Designing an antibody Fv against a LuxR-type helix-turn-helix domain

The target was a LuxR-type helix-turn-helix domain protein from a Cytophagales bacterium, and the sequence used may be only one domain of the full protein. Domains of this family typically bind DNA.

Target sequence: MAYFRGKKEAGAALSNLSERELEIIKEIAVGGSSVDIAERLHLSAHTVRTHRRNILHKLGIKNTAELIHTAMENGWI

The binder was an antibody Fv, made of a VH and a VL chain. Starting design: VH: EVQLVESGGGLIQPGGSLRLSCAASGLTVSRFAMSWVRQAPGKGLEWVSVIRHDGITKYADSVKGRFTISRDNSKNTLYLQMNSLRAEDTAVYYCARLLAKNDSWGQGTLVTVSS VL: DIQMTQSPSSLSASVGDRVTITCQASQDIDDDLNWYQQKPGKAPKLLIYDADSLQTGVPSRFSGSGSGTDFTFTISSLQPEDIATYYCQQDLSSPRTFGQGTRLEIK

Here is the predicted structure of the unmutated complex.
């Protein structure tokens, strides 16, 4: 079971996430494709994917599915 | 546990209309992008439509102008209104949440368009 | 719309064989590519997401690779229960289109 200690460590990483990065995480977690997110945020799909990779790197998370799981566990969405 | 249960399939004549329903439990349909995917007998999967959490809808070219995806948040139910039906619309129709690790599919409902 | 082309359309292999299925996207989709297995009368089952990430509970004999436009799905040692049709699907944009499918049989 992931426990709230992960949120405390992710809380430190949360302080490193921009408002735009948090928006992207929320959109991914509700099933937004890269193009859908790009349209909504007025970015290119390439830029959205770059942000996704940077977010994964910042959080030490290996893929999108783990990002969605982490976001749900920590109440970011 | 997530469950998606489709209903409303049946036999209909070309040019007719039919409305499919997908009752959801264990997820709130308004919070997620929700999709319809169909499969003609003996054929492959064809993505049909999505309604996004923000209400924006998108359609495959093959159904654009004839099909309408919608939802009723008070009933937690997804719909597909199918008008001007053609023989090539004959398929099993699945509702789905296409979300990687949290991927969810219903059992499908058969629509047969035949004279 | 992004077109997804699978090869081959069908194939026959023996238990223990290495099976390879390819998928080509009509444009660069980075790693936004899923692989599904479908058995007769059942809904599709997701095996691999983001090109190479294995879904929970999926045996390690299944794997995926590739990025951009060219993707490969591999079963390292075919088992009898792997009889199914396999689909790739792009996950970059709506419509989230599927390949036409590859029907796999055991000879």
């Amino acid at each position: 079971m992931a426990y709230f200690r992960g949120k405390k460590e992710a809380g430190a990483a949360l302080s490193n996430l921009s408002e735009r990065e948090l928006e992207i995480i929320k959109e991914i977690a509700v099933g937004g494709s890269s193009v859908d997110i790009a349209e909504r945020l007025h970015l290119s799909a390439h830029t959205v994917r770059t942000h996704r990779r940077n977010i994964l790197h910042k959080l030490g998370i290996k893929n999108t599915a783990e990002l969605i799981h982490t976001a749900m566990e920590n109440g970011w969405i | 546990e997530v469950q998606l249960v489709e209903s409303g399939g049946g036999l209909i004549q070309p040019g007719g209309s039919l409305r499919l329903s997908c009752a959801a439990s264990g997820l709130t349909v308004s919070r997620f992008a929700m999709s319809w995917v169909r499969q003609a007998p003996g054929k492959g999967l064809e993505w049909v439509s999505v309604i996004r959490h923000d209400g924006i809808t998108k359609y495959a070219d093959s159904v654009k102008g004839r099909f309408t995806i919608s939802r009723d948040n008070s009933k937690n139910t997804l719909y597909l209104q199918m008008n001007s039906l053609r023989a090539e619309d004959t398929a099993v129709y699945y509702c789905a949440r296409l979300l990687a690790k949290n991927d969810s599919w219903g059992q499908g409902t058969l629509v047969t368009v035949s004279s | 719309d992004i077109q997804m082309t699978q090869s081959p359309s069908s194939l026959s292999a023996s238990v223990g064989d290495r099976v390879t299925i390819t998928c080509q996207a009509s444009q660069d989709i980075d790693d936004d590519l899923n692989w599904y297995q479908q058995k007769p009368g059942k809904a599709p089952k997701l095996l691999i997401y983001d090109a190479d990430s294995l879904q929970t509970g999926v045996p390690s004999r299944f794997s995926g690779s590739g990025s951009g436009t060219d993707f490969t799905f591999t079963i390292s040692s075919l088992q009898p229960e792997d009889i199914a049709t396999y689909y790739c699907q792009q996950d970059l944009s709506s419509p989230r289109t599927f390949g036409q499918g590859t029907r796999l049989e055991i000879k």

Numbering runs sequentially along each chain, without an antibody scheme. Binder residues are labelled VH or VL, and unlabelled residues belong to the target. All the structures and binding effects described here came from computation, with none measured.

The site was mostly helical, with a short loop from Gly31 to Ser33. It offered nonpolar surface at Val30, Val35, Ala65 and Ile68, negative charge at Asp36 and Glu39, and positive charge at Arg40, Arg49, Arg52 and Arg53. In the starting model, VH covered Val30 and the acidic pair, while VL faced Ser33 to Val35 and the cluster of Arg49, Arg52 and Arg53. Both chains reached the stretch from Asn63 to Ile68. Each step was compared with the parent sequence, meaning the best design up to that point.

Step 1 put phenylalanine in place of VL Tyr49 and glutamine in place of VL Asp91. The pair was expected to strengthen the complex with the target. The tyrosine, a framework residue, had rested against Ala65, and the phenylalanine, the same ring without a hydroxyl, lay against Asn63 as well. In CDR-L3, the aspartate had only grazed Ser33, and the neutral glutamine grazed Ser33 and Ser34. Better seating of the ring or removal of a poorly used charge could have helped, but their shares could not be separated. Both substitutions entered the parent sequence.

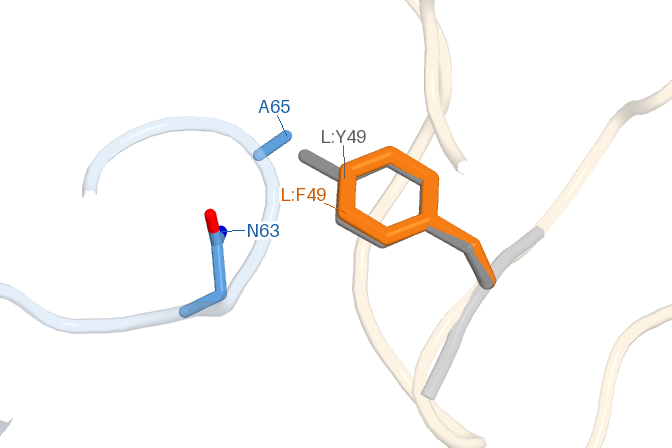
Phenylalanine in place of VL Tyr49 beside Asn63 and Ala65, with the old side chain in gray, the new one in orange and target residues in blue. In every panel, a dashed line is a polar contact in that particular model; a bond that most other predictions lack is treated as absent in the text.

Step 2 put tyrosine in place of VH Phe32 and valine in place of VH Leu99. Under these substitutions, the predicted affinity hardly moved. Either aromatic ring in CDR-H1 sat against Val30. In CDR-H3, the leucine had brushed Ile28, Ala29, Gly31 and Ile68, whereas the shorter valine settled on Gly31 alone. Elsewhere, a backbone hydrogen bond from VL Asp28 to Arg49 disappeared. Small gains and losses may have cancelled, and the parent sequence stayed as it was.

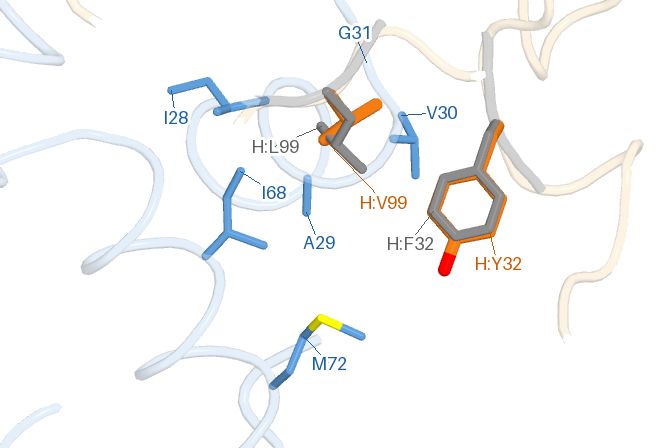
Valine in place of VH Leu99 and tyrosine in place of VH Phe32, with Ile28, Ala29, Val30, Gly31, Ile68 and Met72.

Step 3 put arginine in place of VH Asp54 and tryptophan in place of VL Phe49. In the model, this seemed to hurt binding badly. The aspartate, in CDR-H2, had formed a salt bridge with Arg40, and the phenylalanine had covered Asn63 and Ala65. The variant could not be placed reliably on the target, so its contacts were unknown. Reversing the charge opposite Arg40 would plausibly turn attraction into repulsion, although the larger tryptophan ring might also have fitted poorly. Neither was kept.

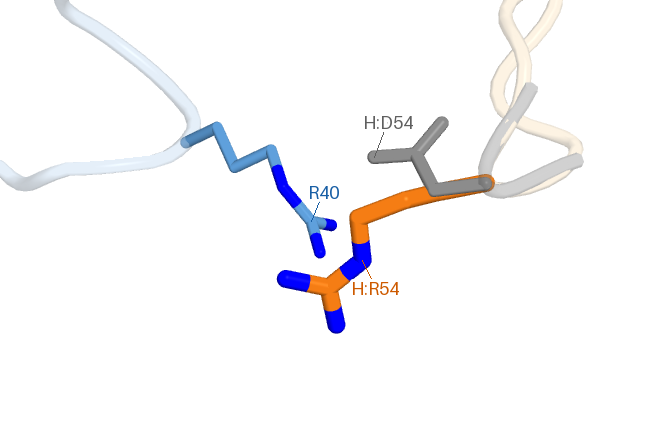
Arginine in place of VH Asp54 near Arg40, with the variant laid onto the parent's pose.

Step 4 put leucine in place of VH Phe32 and asparagine in place of VL Ser93. The predicted effect was much weaker binding. The phenylalanine had lain against Val30 and the serine, in CDR-L3, against Val35, but no dependable arrangement emerged for the variant. Leucine lacks the flat face of a ring, and asparagine needs more room than serine, so either contact could have suffered. Both were discarded.

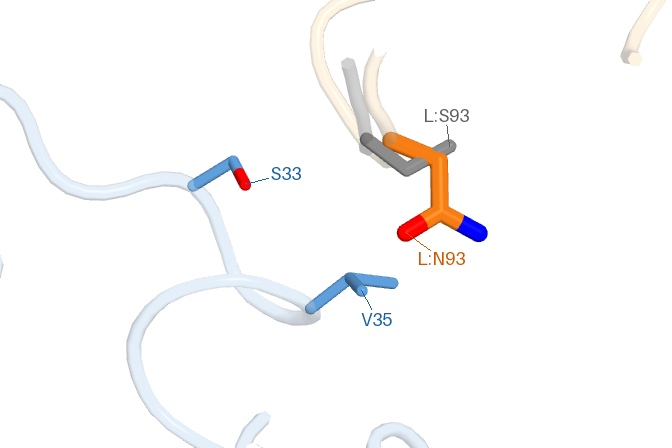
Asparagine in place of VL Ser93 near Ser33 and Val35, with the variant laid onto the parent's pose.

Step 5 put glycine in place of VL Ser53 and arginine in place of VL Ser93. These were expected to weaken the complex. VL Ser53, in CDR-L2, had hydrogen-bonded to Asn63, which a glycine has no hydroxyl to do. The other substitution brought a long, charged side chain to the spot beside Val35. The variant's position on the target was uncertain, so both explanations remained inferences, and the parent sequence was retained.

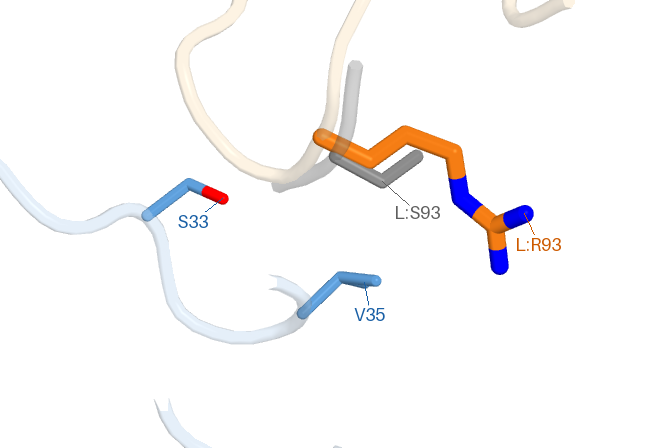
Arginine in place of VL Ser93, with Ser33 and Val35.

Step 6 put arginine in place of VH His53 and asparagine in place of VL Asp28. The computed affinity moved sharply downward. The histidine, in CDR-H2, had leaned on Val30, and the aspartate, in CDR-L1, had made a backbone hydrogen bond to Arg49. No trustworthy pose was found for the variant. A flexible arginine may have been a poor replacement for a compact ring, and the asparagine removed a negative charge near a basic patch. Neither was carried forward.

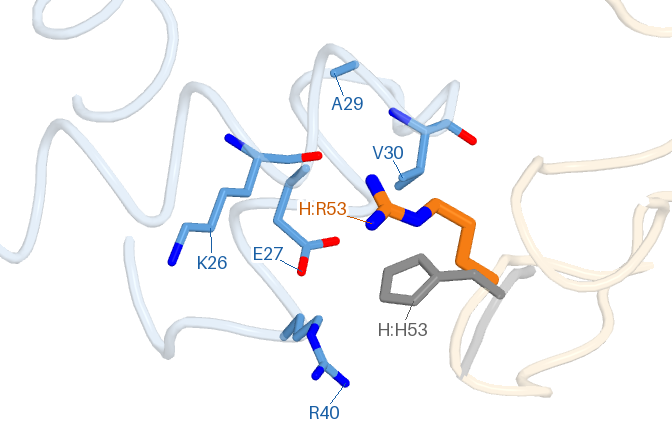
Arginine in place of VH His53 near Lys26, Glu27, Ala29, Val30 and Arg40, with the variant laid onto the parent's pose.

Step 7 put tryptophan in place of VL Asp32. This seemed to hurt modelled binding. The aspartate, in CDR-L1, had formed a salt bridge with Arg52, and the variant gave no convincing pose. Charge and size changed together, so the result did not show that the salt bridge was required; the largest of the side chains may simply have lacked room. The substitution was rejected.

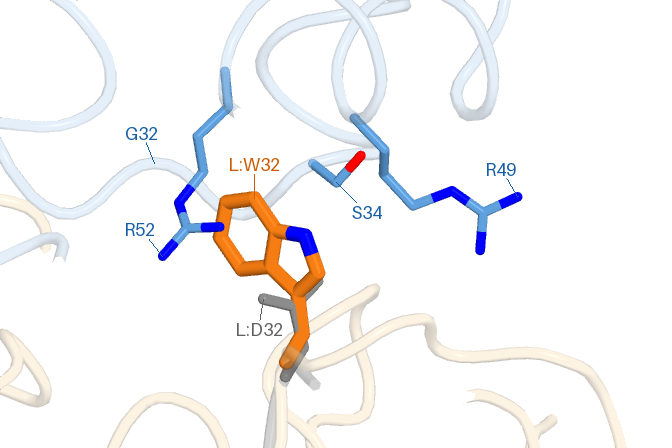
Tryptophan in place of VL Asp32, with Gly32, Ser34, Arg49 and Arg52.

Step 8 put alanine in place of VH His53. The expected effect was that binding became far weaker. Alanine removed the ring that had covered Val30, and the model no longer found a clear way to seat the binder. Because this substitution came alone, it suggested that the histidine side chain itself mattered, probably through its fit against the valine. The histidine stayed.

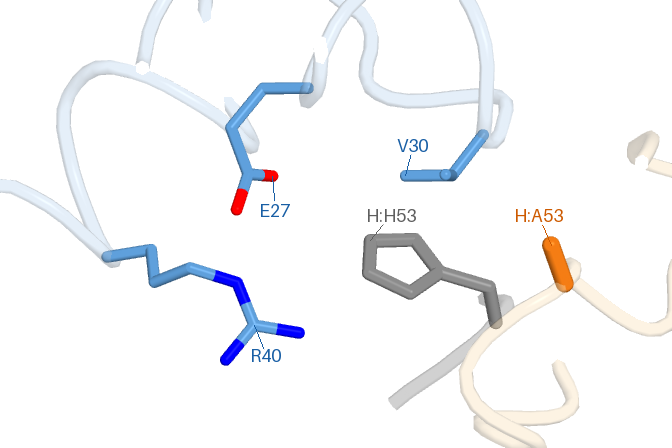
Alanine in place of VH His53, with Glu27, Val30 and Arg40.

Step 9 put serine in place of VL Asp50. It was expected to leave the strength of the complex about unchanged. The aspartate, in CDR-L2, had hydrogen-bonded to both the side chain and backbone of Thr64, whereas the serine rested on Asn63. VL Asp31 lost its salt bridge with Arg52, and VL Arg96 its packing against Ser33. Meanwhile, VH Lys101 gained a salt bridge with Glu66 and contact with His69, and VH Asn102 reached Met72. The new CDR-H3 contacts may have offset the VL losses. The parent sequence kept its aspartate.

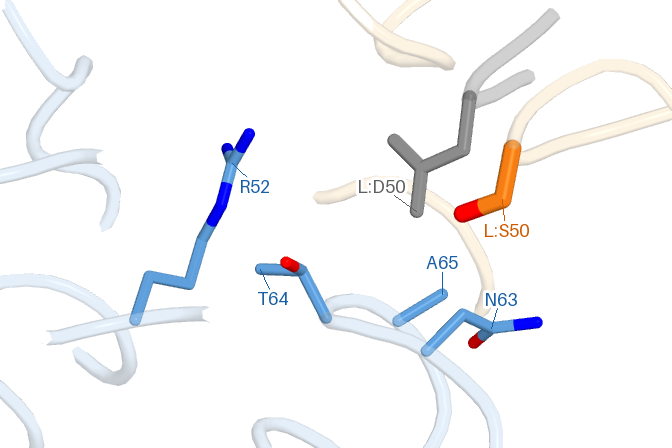
Serine in place of VL Asp50, with Arg52, Asn63, Thr64 and Ala65.

Step 10 put phenylalanine in place of VH Arg31. Under this substitution, the predicted affinity fell. The arginine, in CDR-H1, had made only glancing contact with Val30, and the variant could not be positioned with confidence. So light a contact did not explain the loss, and the substitution was set aside.

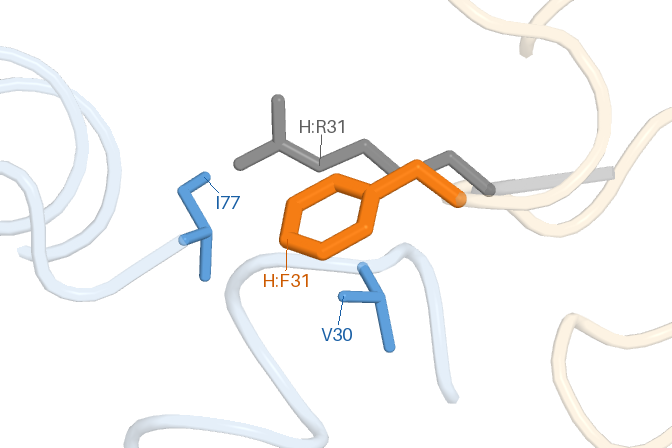
Phenylalanine in place of VH Arg31, with Val30 and Ile77.

Step 11 put tyrosine in place of VH Arg31 and asparagine in place of VL Asp32. The pair seemed very damaging to computed binding. The arginine had skimmed Val30 and the aspartate had paired with Arg52; the variant yielded no reliable pose. The result agreed with step 10 in suggesting that an aromatic ring suited VH position 31 poorly, but the asparagine's share was unknown. Both were dropped.

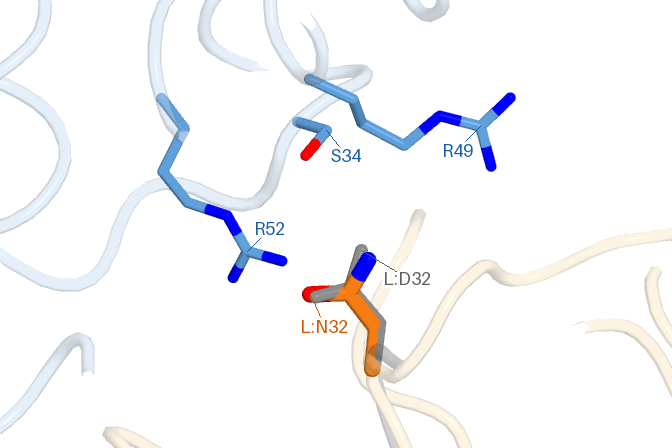
Asparagine in place of VL Asp32 near Ser34, Arg49 and Arg52, with the variant laid onto the parent's pose.

Step 12 put alanine in place of VL Ser94. Binding was predicted to become neither stronger nor weaker. This CDR-L3 serine had only brushed Ser33 and Asp36, and the alanine made no lasting contact. The hydroxyl apparently contributed little, and the parent sequence was left alone.

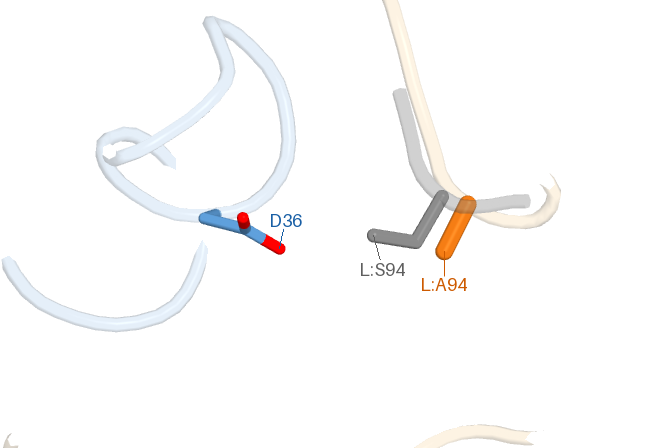
Alanine in place of VL Ser94, with Asp36.

Step 13 put tyrosine in place of VH Phe32 and asparagine in place of VH Lys101. Together they were expected to strengthen the complex. The tyrosine kept the contact with Val30, and the asparagine, in CDR-H3, lay against Ala65 as the lysine had. The backbone hydrogen bond from VL Asp28 to Arg49 and the hydrogen bond from VL Ser53 to Asn63 were lost, so the contacts did not account for the gain. A shorter, neutral residue may have been easier to accommodate beside Ala65, but neither substitution was tested alone. Both joined the parent sequence.

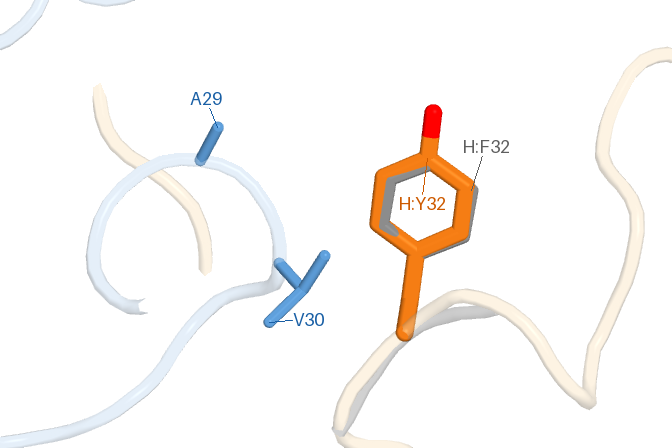
Tyrosine in place of VH Phe32, with Ala29 and Val30.

Step 14 put threonine in place of VL Asp50. The modelled affinity moved downward. The aspartate's hydrogen bond to Thr64 gave way to a faint touch, while VH Leu99 lost its packing on Ile68 and VL Leu92 its packing on Arg49. Serine had been tolerated here in an earlier parent, so the lost charge was an incomplete explanation. Threonine's branched side chain may have disturbed the fit. It was not kept.

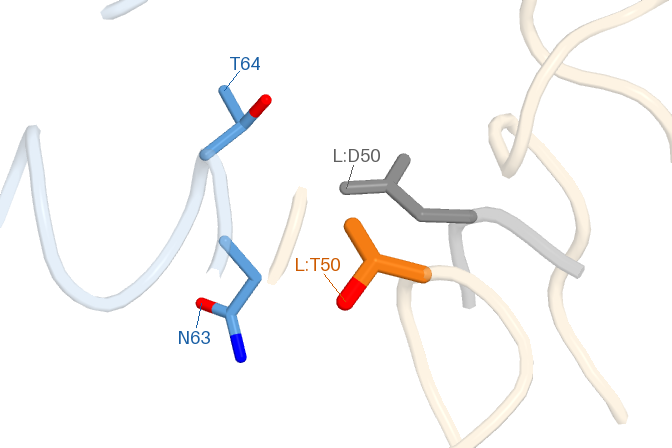
Threonine in place of VL Asp50, with Asn63 and Thr64.

Step 15 put leucine in place of VL Asp31. This seemed neutral for predicted binding. Although this CDR-L1 aspartate had paired with Arg52 in the starting model, it had no persistent target contact in the current parent, and neither did the leucine. That probably explained why so different a side chain mattered so little. The parent sequence was unchanged.

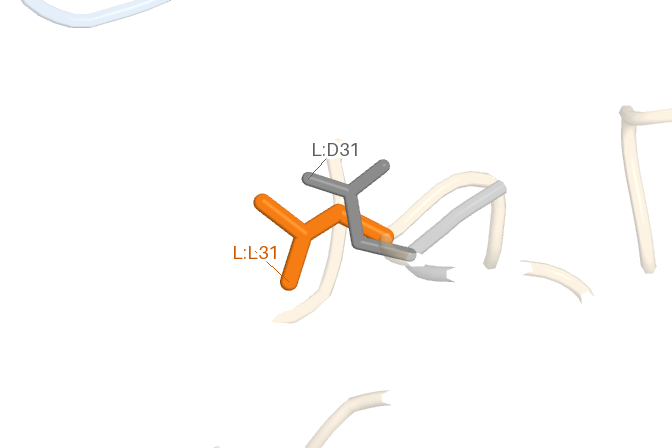
Leucine in place of VL Asp31, with no target residue close enough to be drawn.

Step 16 put leucine in place of VL Asp32. The predicted effect was stronger binding. The aspartate had hydrogen-bonded to Ser34 and formed a salt bridge with Arg52, and the leucine touched both only lightly. However, VL Asp50 now paired with Arg52, and VL Asp28 gained a salt bridge and a backbone hydrogen bond with Arg49. VL Leu92 lost contact with Val35, and VL Arg96 lost a salt bridge with Asp36. One reading was that neighbouring aspartates could serve the arginines, leaving this position to a nonpolar residue less bulky than tryptophan. The leucine entered the parent sequence.

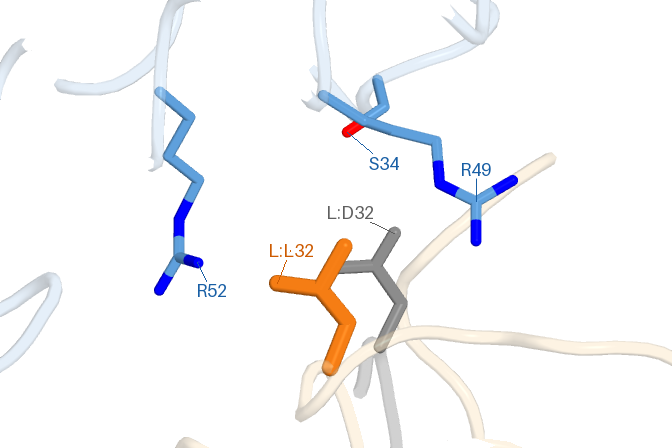
Leucine in place of VL Asp32, with Ser34, Arg49 and Arg52.

Step 17 put leucine in place of VL Ser93. It was expected to weaken the complex greatly. The serine had sat against Val35, and the variant had no credible pose. A leucine might seem a natural partner for a valine, but asparagine, arginine and leucine had now all appeared here in designs predicted to bind less well. Only leucine was tested alone, yet all are larger than serine, which suggested a shortage of space. The serine stayed.

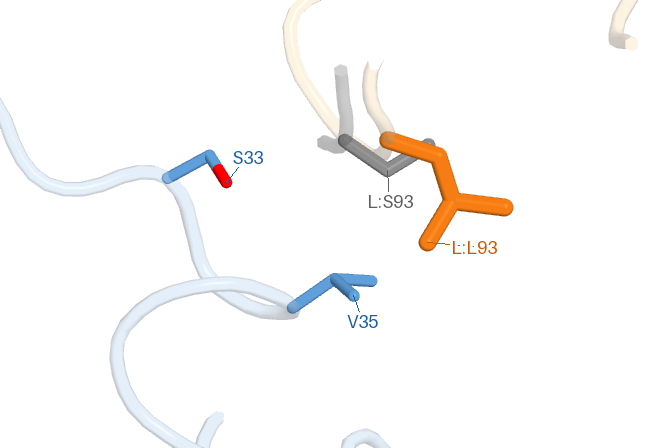
Leucine in place of VL Ser93 near Ser33 and Val35, with the variant laid onto the parent's pose.

Step 18 put glutamate in place of VL Leu92. Under this substitution, the predicted affinity rose. The leucine, in CDR-L3, had lain along Arg49 while its backbone hydrogen-bonded to Ser33, Ser34 and Val35. The glutamate kept the Arg49 packing and the backbone pairing with Ser34 and Val35, and added a salt bridge with Arg49 and a side-chain hydrogen bond to Ser34. The bond to Ser33 was lost, as were the VL Asp28 backbone bond to Arg49 and the packing of VH Asp54 on Arg40. Glutamate probably suited the position because its carbon chain could lie against the arginine while its carboxylate met the charge. It was carried forward.

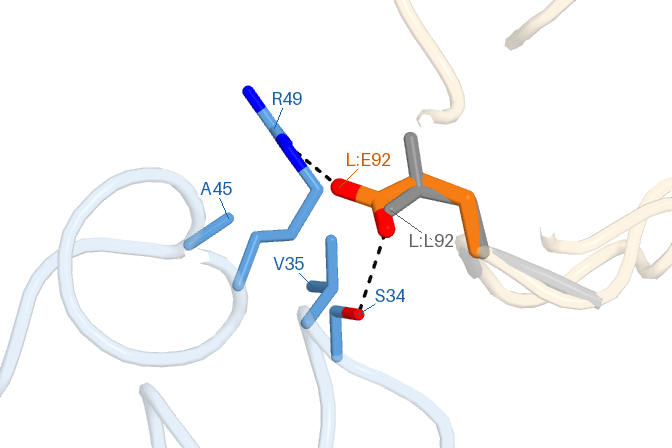
Glutamate in place of VL Leu92, with Ser34, Val35, Ala45 and Arg49.

That variant was the best design overall, with a confidently modelled interface and far better predicted binding than the start. It carried Tyr32 and Asn101 in VH, and Leu32, Phe49, Gln91 and Glu92 in VL.

Final design: VH: EVQLVESGGGLIQPGGSLRLSCAASGLTVSRYAMSWVRQAPGKGLEWVSVIRHDGITKYADSVKGRFTISRDNSKNTLYLQMNSLRAEDTAVYYCARLLANNDSWGQGTLVTVSS VL: DIQMTQSPSSLSASVGDRVTITCQASQDIDDLLNWYQQKPGKAPKLLIFDADSLQTGVPSRFSGSGSGTDFTFTISSLQPEDIATYYCQQQESSPRTFGQGTRLEIK

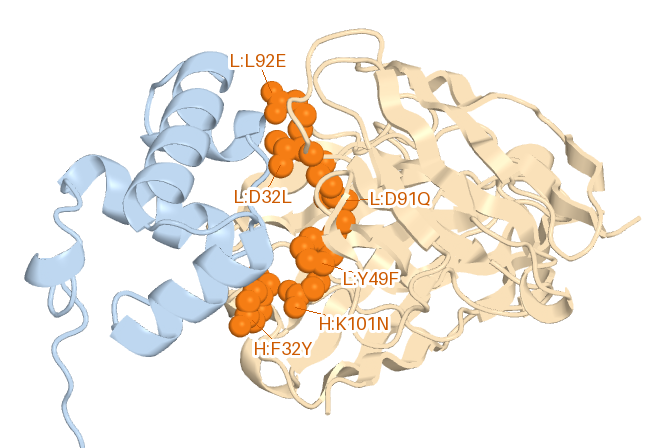
The whole final complex, with the target in pale blue, the binder in pale orange and the side chains that differ from the start as orange spheres.

Taken together, the predictions favored rings against Val30, namely histidine at VH 53 and tyrosine or phenylalanine at VH 32, beside the backbone hydrogen bond from VH Ala33. In the best model, VH Arg52 and VH Lys58 met Asp36 and Glu39, and VH Asp54 met Arg40, although none of these was tested alone. The stretch from Asn63 to Ile68 was covered by VL Phe49, VL Ser53 and the largely nonpolar tip of CDR-H3, ending in neutral VH Asn101, with VL Asp50 hydrogen-bonded to Thr64.

At the arginine cluster, the predictions favored well-placed acids over an acid at every position: glutamate at VL 92 for Arg49, aspartate at VL 50 for Arg52 and at VL 30 for Arg53, but leucine at VL 32. They also favored keeping the CDR-L3 backbone paired with Ser34 and Val35, with a small serine at VL 93, while VL 31 and VL 94 tolerated the changes tried. They argued against larger side chains at VL 93, alanine at VH 53, an aromatic at VH 31, tryptophan at VL 32 and threonine at VL 50, and, on the weaker evidence of paired substitutions, against arginine at VH 53 or VH 54.